Student: The target is a bacterial low molecular weight protein arginine phosphatase, with this sequence: MKKYLFVCTGNTCRSPMAEAILKKILKSDEVRSAGLNAFPGIPTSHKTVEVLKEIEIEFEGRSQRLNDELVEWADLIICMENWQKEEAMSRFTNSNEKILTIGEWCGKKYLEIGDPVGEDIEGYRIVRDKLLDAIKLGIAQLNF

The starting nanobody is: EVQLVESGGGLVQAGGSLRLSCVASGIISDGNILAWYRQPPGNERDWVATIEGSVTYYADSVKGRFTVSRDNAKNTLYLQMNSLEPEDTATYYCWDAYGEIWGQGTLVTVSS

This is the structural model for those sequences.
Amino acid sequence: MKKYLFVCTGNTCRSPMAEAILKKILKSDEVRSAGLNAFPGIPTSHKTVEVLKEIEIEFEGRSQRLNDELVEWADLIICMENWQKEEAMSRFTNSNEKILTIGEWCGKKYLEIGDPVGEDIEGYRIVRDKLLDAIKLGIAQLNF
Amino acid sequence: EVQLVESGGGLVQAGGSLRLSCVASGIISDGNILAWYRQPPGNERDWVATIEGSVTYYADSVKGRFTVSRDNAKNTLYLQMNSLEPEDTATYYCWDAYGEIWGQGTLVTVSS
């Protein structure tokens, strides 16, 4: 089973949402998430948990920082935005080949998933739906 | 552009109480994720509490003793600390996920 690592900035909103969605679709525990600038221990945003519940996905998580152990563990590292990809590649120069954006993974090369922090629940639903679409496209590539 | 300033620290005896404040120079809204961390002497920063809208979370070591709250009209985050113990001695920092910024910290010393 391929090991997936989703990366955003704080690991409280976008990357935990992506982790939860892909875990549900694949029925696999080989999916994790991290944040470039995360400090450990912060629970996943309640809005992220809530919008996942709306599509019958239960999730609990705590923020963690992207580190050498996680990078080594992953087969693919999937960033939400291009600047995050560039920063990750700068920090982990020996792993550039497995670091990509969610747009690159799903075949919509310029797709980025913006940070919903500061937005209401509807902003989180938009991010959820974008992630659902992107993730379904990304795994559909594996069947061909 | 946004600055966070912690205050309310000091010396207190075990079993005592303190209320910490964190004043933001910018606007705090219900959409923000705000947190308290603490750094015990010679150690790394540890997460203490988080508030997002009306939802609060606490580290196991402080549950039932600490309460996080905020006053959006005053752009202020609070940490009410009760039943303080010597292991609560630390520099306390507030953190704002929106700006990804920290305050300067306020020292709490709990003597036995």

Tutor: All structures here are predicted, and every verdict on binding is computed from them rather than measured.

Student: The first mutation is V55T, in the binder's CDR2, numbering straight along the chain. What does V55 touch, and how does the variant fare?

Tutor: The starting design has no reliable placement on the target, so V55 has no known partners. The variant ranks lower and cannot be placed either, leaving no contacts to explain why. The start remains our reference, the best design so far.

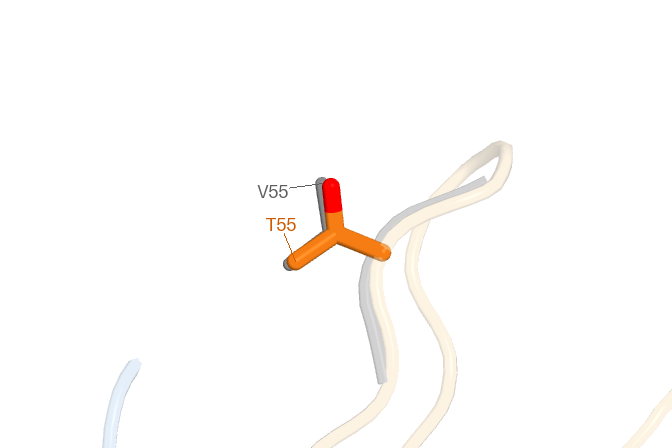
V55T, with the old binder laid onto the new pose and no target residue near enough to draw; close-ups show old side chains in gray, new ones in orange and target residues in blue. Each close-up shows one of several predicted models, with close polar atoms joined by dashes; a bond that most other predictions lack is treated as absent in the text.

Student: What about G31N in CDR1, where the glycine likewise has no known partners?

Tutor: Predicted binding is greatly improved, and this becomes the reference. The nanobody now has a defined pose, with N31 hydrogen bonding to the target's K47 and G118 backbone and resting against G118, E119 and D120. An amide can both donate and accept hydrogen bonds, so it probably anchors CDR1 in a way glycine cannot.

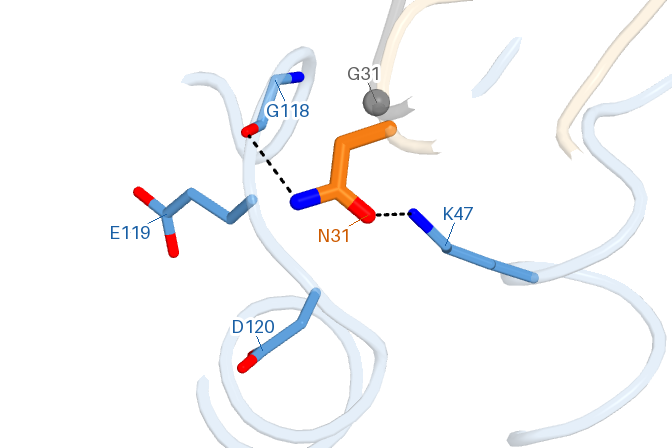
G31N beside target residues K47, G118, E119 and D120.

Student: In CDR3, E100 lies against the target's T9 and hydrogen bonds to the backbone of G10. What does E100R do?

Tutor: Predicted binding is essentially unchanged, so the reference stays. R100 keeps the T9 contact and forms a salt bridge with the target's D115, while the binder's W95 and Y98 pick up F39 and G118. But the G10 bond goes, and the arginine sits near the target's positive R14. Gains and costs may cancel.

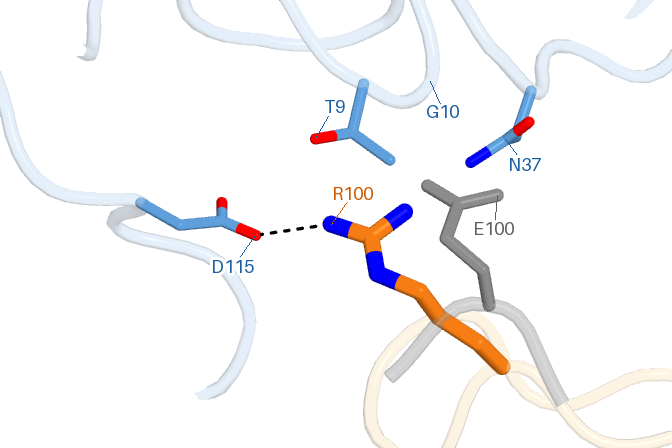
E100R with target residues T9, G10, N37 and D115.

Student: Now V55N with Y57Q, both in CDR2. V55 leans on the target's H46, and Y57 on its P43.

Tutor: The variant ranks about level and is not carried forward. N55 and Q57 meet the same partners, though the binder's framework Y37 loses touch with I42. Neither position seems to demand a hydrophobic side chain.

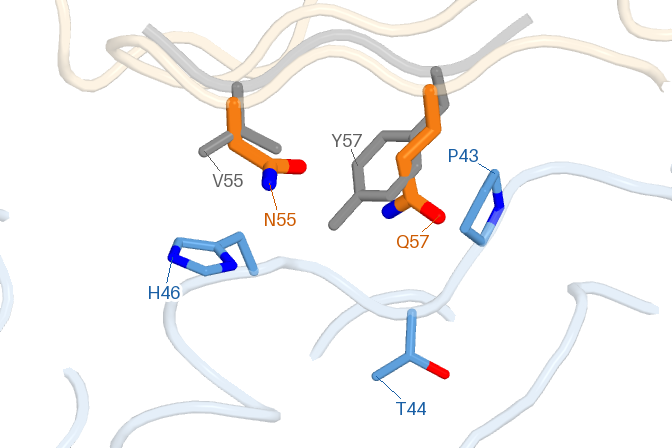
V55N and Y57Q near target residues P43, T44 and H46.

Student: Suppose E100R is paired with Y98L in CDR3. Y98 contacts the target's V117, and E100 still meets T9 and G10.

Tutor: The predicted effect is positive, and both mutations enter the reference. L98 keeps the V117 contact, and R100 again bridges to D115 near R14. The binder's N31 gains a backbone-to-backbone hydrogen bond with G118, and its W95 reaches F39. Since E100R alone was neutral, Y98L makes the difference, at least alongside arginine. Leucine may fit against the valine more neatly than a bulky ring.

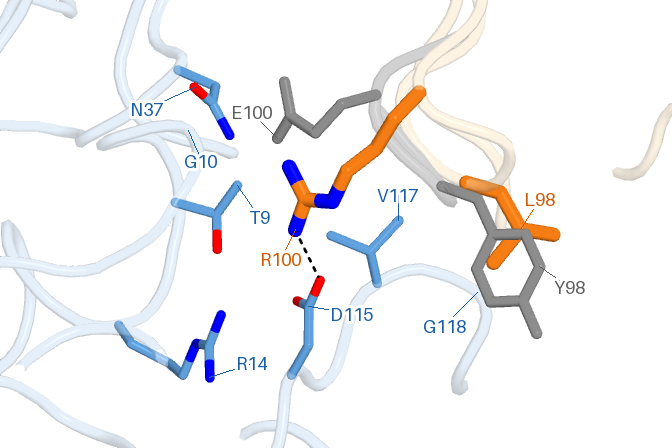
Y98L and E100R among target residues T9, G10, R14, N37, D115, V117 and G118.

Student: Next come E52W and Y57W in CDR2. E52 nestles against the target's S45 and H46, hydrogen bonding to S45 and the backbones of H46 and K47. Y57 rests on P43.

Tutor: Predicted binding is sharply reduced, with no dependable pose left, and the reference stands. A carboxylate suits the backbone amides exposed at the start of a helix, where H46 and K47 lie, and tryptophan cannot accept those bonds. That makes E52W the likelier cause, though Y57W could contribute.

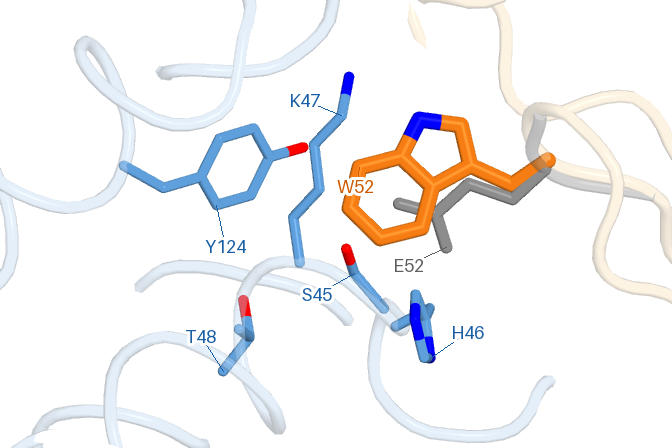
E52W, with the variant laid onto the earlier pose beside target residues S45, H46, K47, T48 and Y124.

Student: And N31T with R100E? N31 bonds to the target's K47 and G118 and touches E119. R100 contacts T9 and pairs with D115, close to R14.

Tutor: This variant ranks far lower, so neither is kept. T31 still bonds to G118 but loses K47, which forms a salt bridge with the binder's E52. E100 puts a negative charge near D115 and no longer touches T9. Glutamate did as well as arginine earlier, which casts suspicion on N31T, but the two effects are not separated.

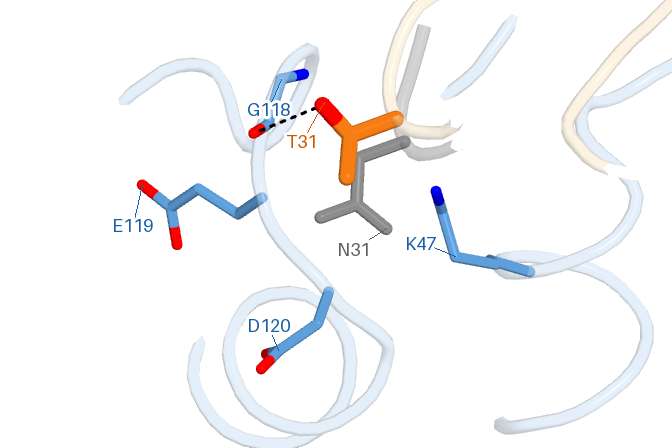
N31T next to target residues K47, G118, E119 and D120.

Student: What happens with Y57D alone, replacing the ring that sits on the target's P43?

Tutor: The predicted effect is negligible, and the reference keeps its tyrosine. D57 still touches P43, while the binder's N31 loses its backbone-to-backbone bond with G118. With glutamine also tolerated, the ring looks dispensable.

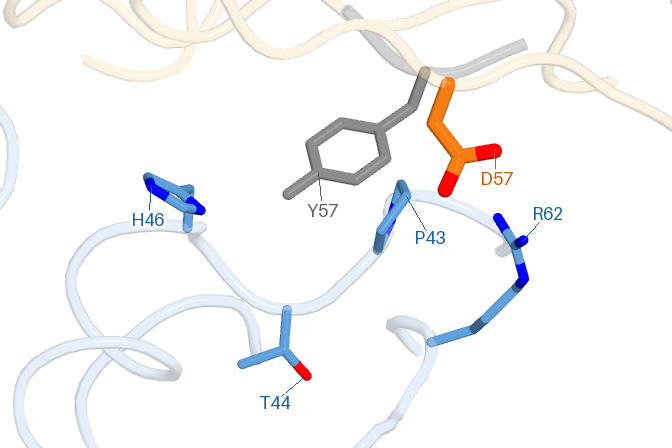
Y57D with target residues P43, T44, H46 and R62.

Student: Then Y57H together with A97E. Y57 has its P43 contact, and A97, in CDR3, only grazes the target's V117.

Tutor: Predicted binding is much improved, and the pair joins the reference. H57 stays on P43, while E97 lies against V117 and hydrogen bonds to the target's T12. The binder's R100 now bonds to the N37 backbone and is clear of R14, although the backbone-to-backbone bond at N31 and the bond from E52 to the K47 backbone are lost.

T12 lies in the phosphate-binding loop, a natural home for a negative group. Given how little earlier changes at 57 mattered, A97E is probably the main contributor, but no variant isolates it.

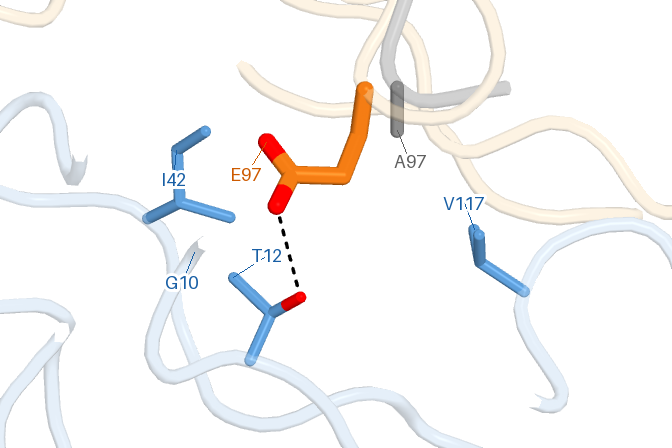
A97E beside target residues G10, T12, I42 and V117.

Student: How about E52R with E97F? E52 holds the target's S45 and H46, and E97 meets T12 and V117.

Tutor: The predicted effect is strongly negative, and the nanobody can no longer be placed with confidence. We keep the reference. Both glutamates give way to larger side chains unable to accept their hydrogen bonds, so either mutation might be enough.

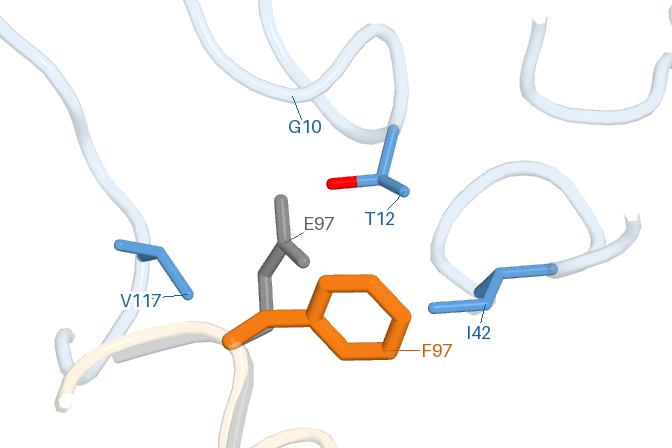
E97F, with the variant laid onto the earlier pose near target residues G10, T12, I42 and V117.

Student: And E52H by itself, at that same contact with S45 and H46?

Tutor: It ranks far below the reference, again without a trustworthy pose, and is dropped. This does isolate position 52. Histidine is polar, but its ring apparently cannot replace a carboxylate at the start of the helix, which fits the tryptophan and arginine variants too.

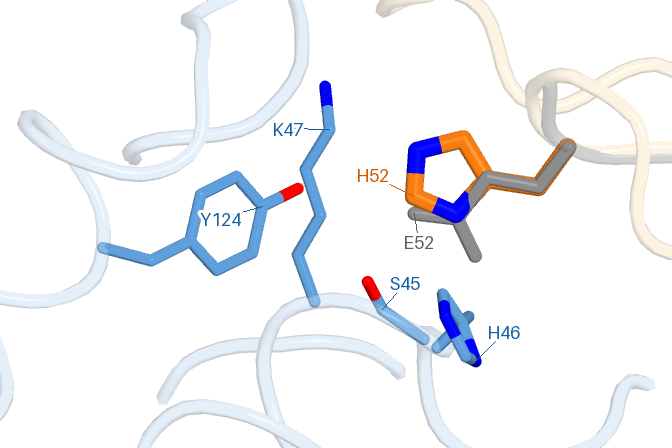
E52H, with the variant laid onto the earlier pose by target residues S45, H46, K47 and Y124.

Student: In the reference, R100 contacts the target's T9 and N37 and bonds to the N37 backbone. What does R100N give?

Tutor: A large reduction in predicted binding, so arginine stays. N100 only brushes N37 and F39, losing T9 and the hydrogen bond. The binder's L98 also slips off G118, though W95 gains I42. Asparagine is probably too short, since both arginine and the original glutamate could reach T9.

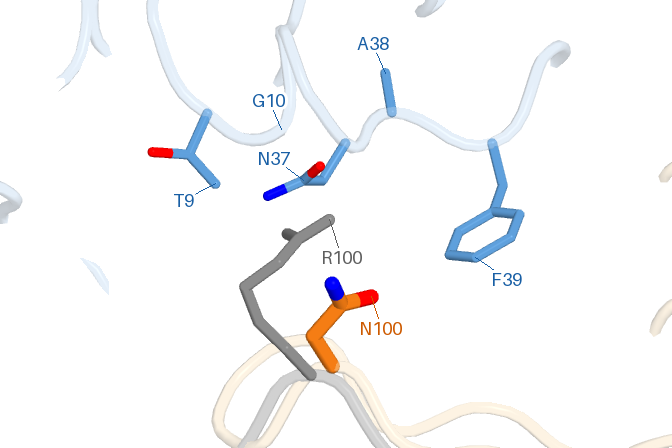
R100N with target residues T9, G10, N37, A38 and F39.

Student: Consider N31L and E97L. N31 bonds to the target's K47 and G118 and touches E119, while E97 bonds to T12 and contacts V117.

Tutor: The variant ranks much lower and is set aside. L31 lies along G118, E119 and D120 and bonds to G118 through its backbone, but loses K47. L97 touches T12 without a hydrogen bond. Elsewhere, L98 leaves G118, and R100 gives up its N37 bond. New salt bridges, from the binder's E52 to K47 and R100 to D115, do not compensate. Nonpolar contact seems a poor substitute for the side-chain hydrogen bonds, though we cannot divide the loss between the sites.

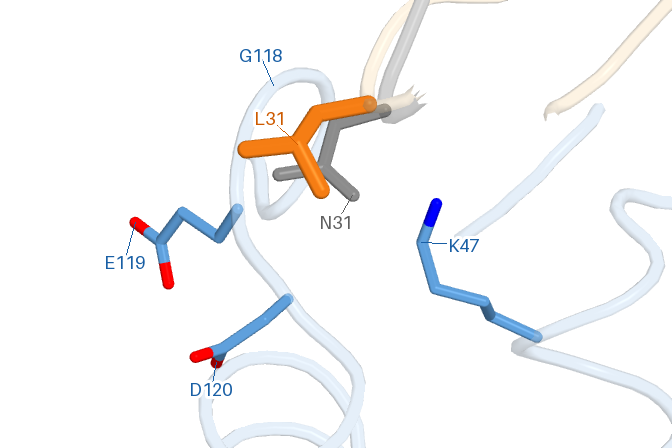
N31L against target residues K47, G118, E119 and D120.

Student: What of I33M with E97N? I33, in CDR1, lightly skims the target's T12, C13, I42, S45 and Y124, and E97 has T12 and V117.

Tutor: Predicted binding is heavily reduced, and the reference holds. M33 settles against I42 and S45, and N97 retains both the T12 bond and the V117 contact, so their contacts do not explain the drop. The missing negative charge may matter, or methionine may crowd the site. The binder's R100 also trades its N37 bond for D115, returning close to R14.

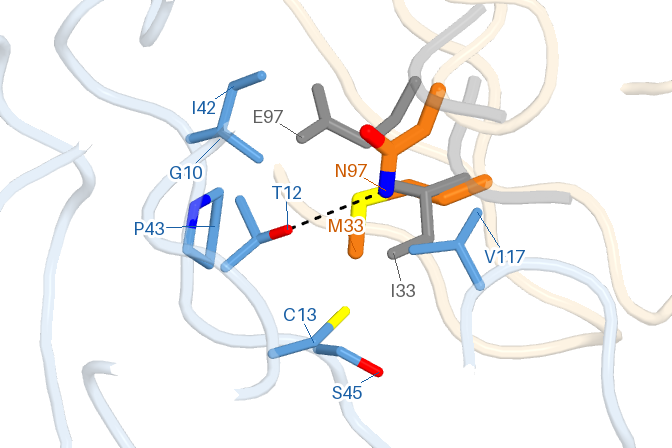
I33M and E97N amid target residues G10, T12, C13, I42, P43, S45 and V117.

Student: V55Y changes the valine that leans on the target's H46. How does it compare?

Tutor: Predicted binding is about the same, so valine remains. Y55 touches H46 too, and its extra bulk finds no new partner, suggesting a permissive spot at the edge of the interface.

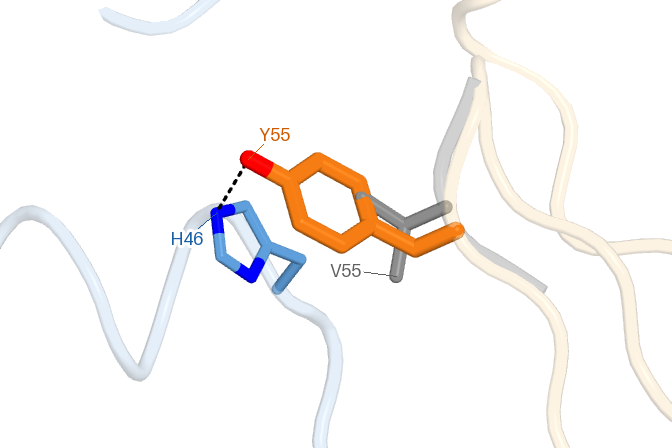
V55Y beside target residue H46.

Student: And E97K with R100W? E97 meets the target's T12 and V117, and R100 meets T9 and N37.

Tutor: The predicted effect is markedly negative, and neither is kept. K97 touches T12 and V117 and forms a salt bridge with D115, but loses the T12 hydrogen bond. W100 spreads over T9, G10, N37 and F39 without bonding to N37. The binder's I33 gains S45, and N31 now bonds to G118 through its own backbone. A positive charge at the phosphate-binding loop is a plausible cause, though the tryptophan may share responsibility.

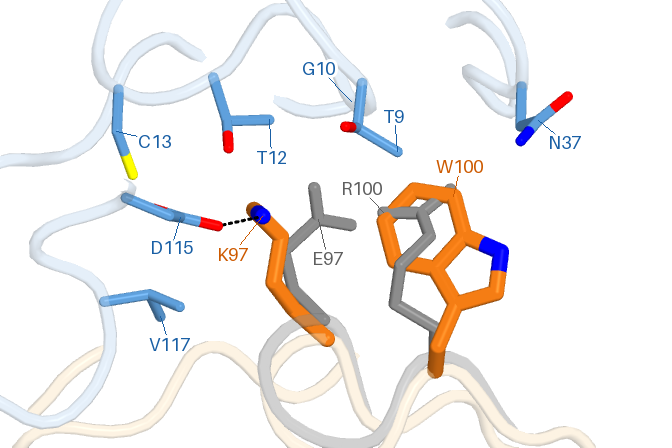
E97K and R100W with target residues T9, G10, T12, C13, N37, D115 and V117.

Student: Which design comes out best overall?

Tutor: The one carrying G31N, Y57H, A97E, Y98L and E100R, which ranks far above the start and has a confidently predicted interface: EVQLVESGGGLVQAGGSLRLSCVASGIISDNNILAWYRQPPGNERDWVATIEGSVTHYADSVKGRFTVSRDNAKNTLYLQMNSLEPEDTATYYCWDELGRIWGQGTLVTVSS

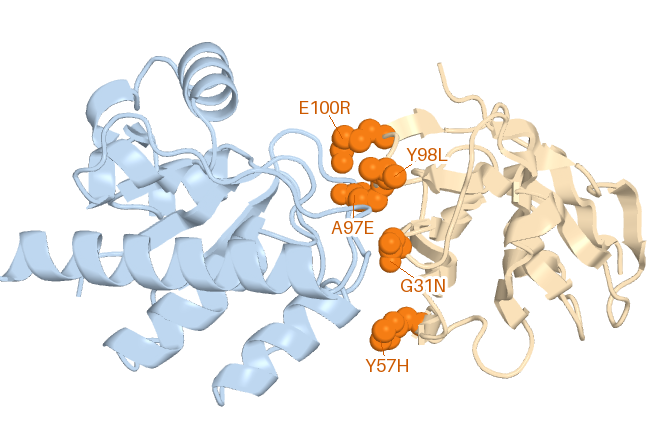
The final complex, with the target in pale blue, the binder in pale orange and side chains that differ from the start as orange spheres.

Student: So what does this target want from a binder?

Tutor: The predictions favor well-placed polar side chains: asparagine at 31 for the target's K47 and G118, glutamate at 52 for S45 and H46, and a long arginine at 100 for T9 and N37. They also favor glutamate at 97 for T12, although that position was only changed in pairs. Leucine at 98 suits V117 and G118. The binder's A35, Y37, W47, T50, W95 and W102 cover the target's loop from F39 to P43, but were never varied.

Positions 55 and 57 tolerate varied side chains against H46 and P43. The changes to avoid are replacing E52, shortening R100 to asparagine and, less certainly, giving up N31 or E97. Extra bulk or a new salt bridge to D115 does not make up for those losses in these predictions.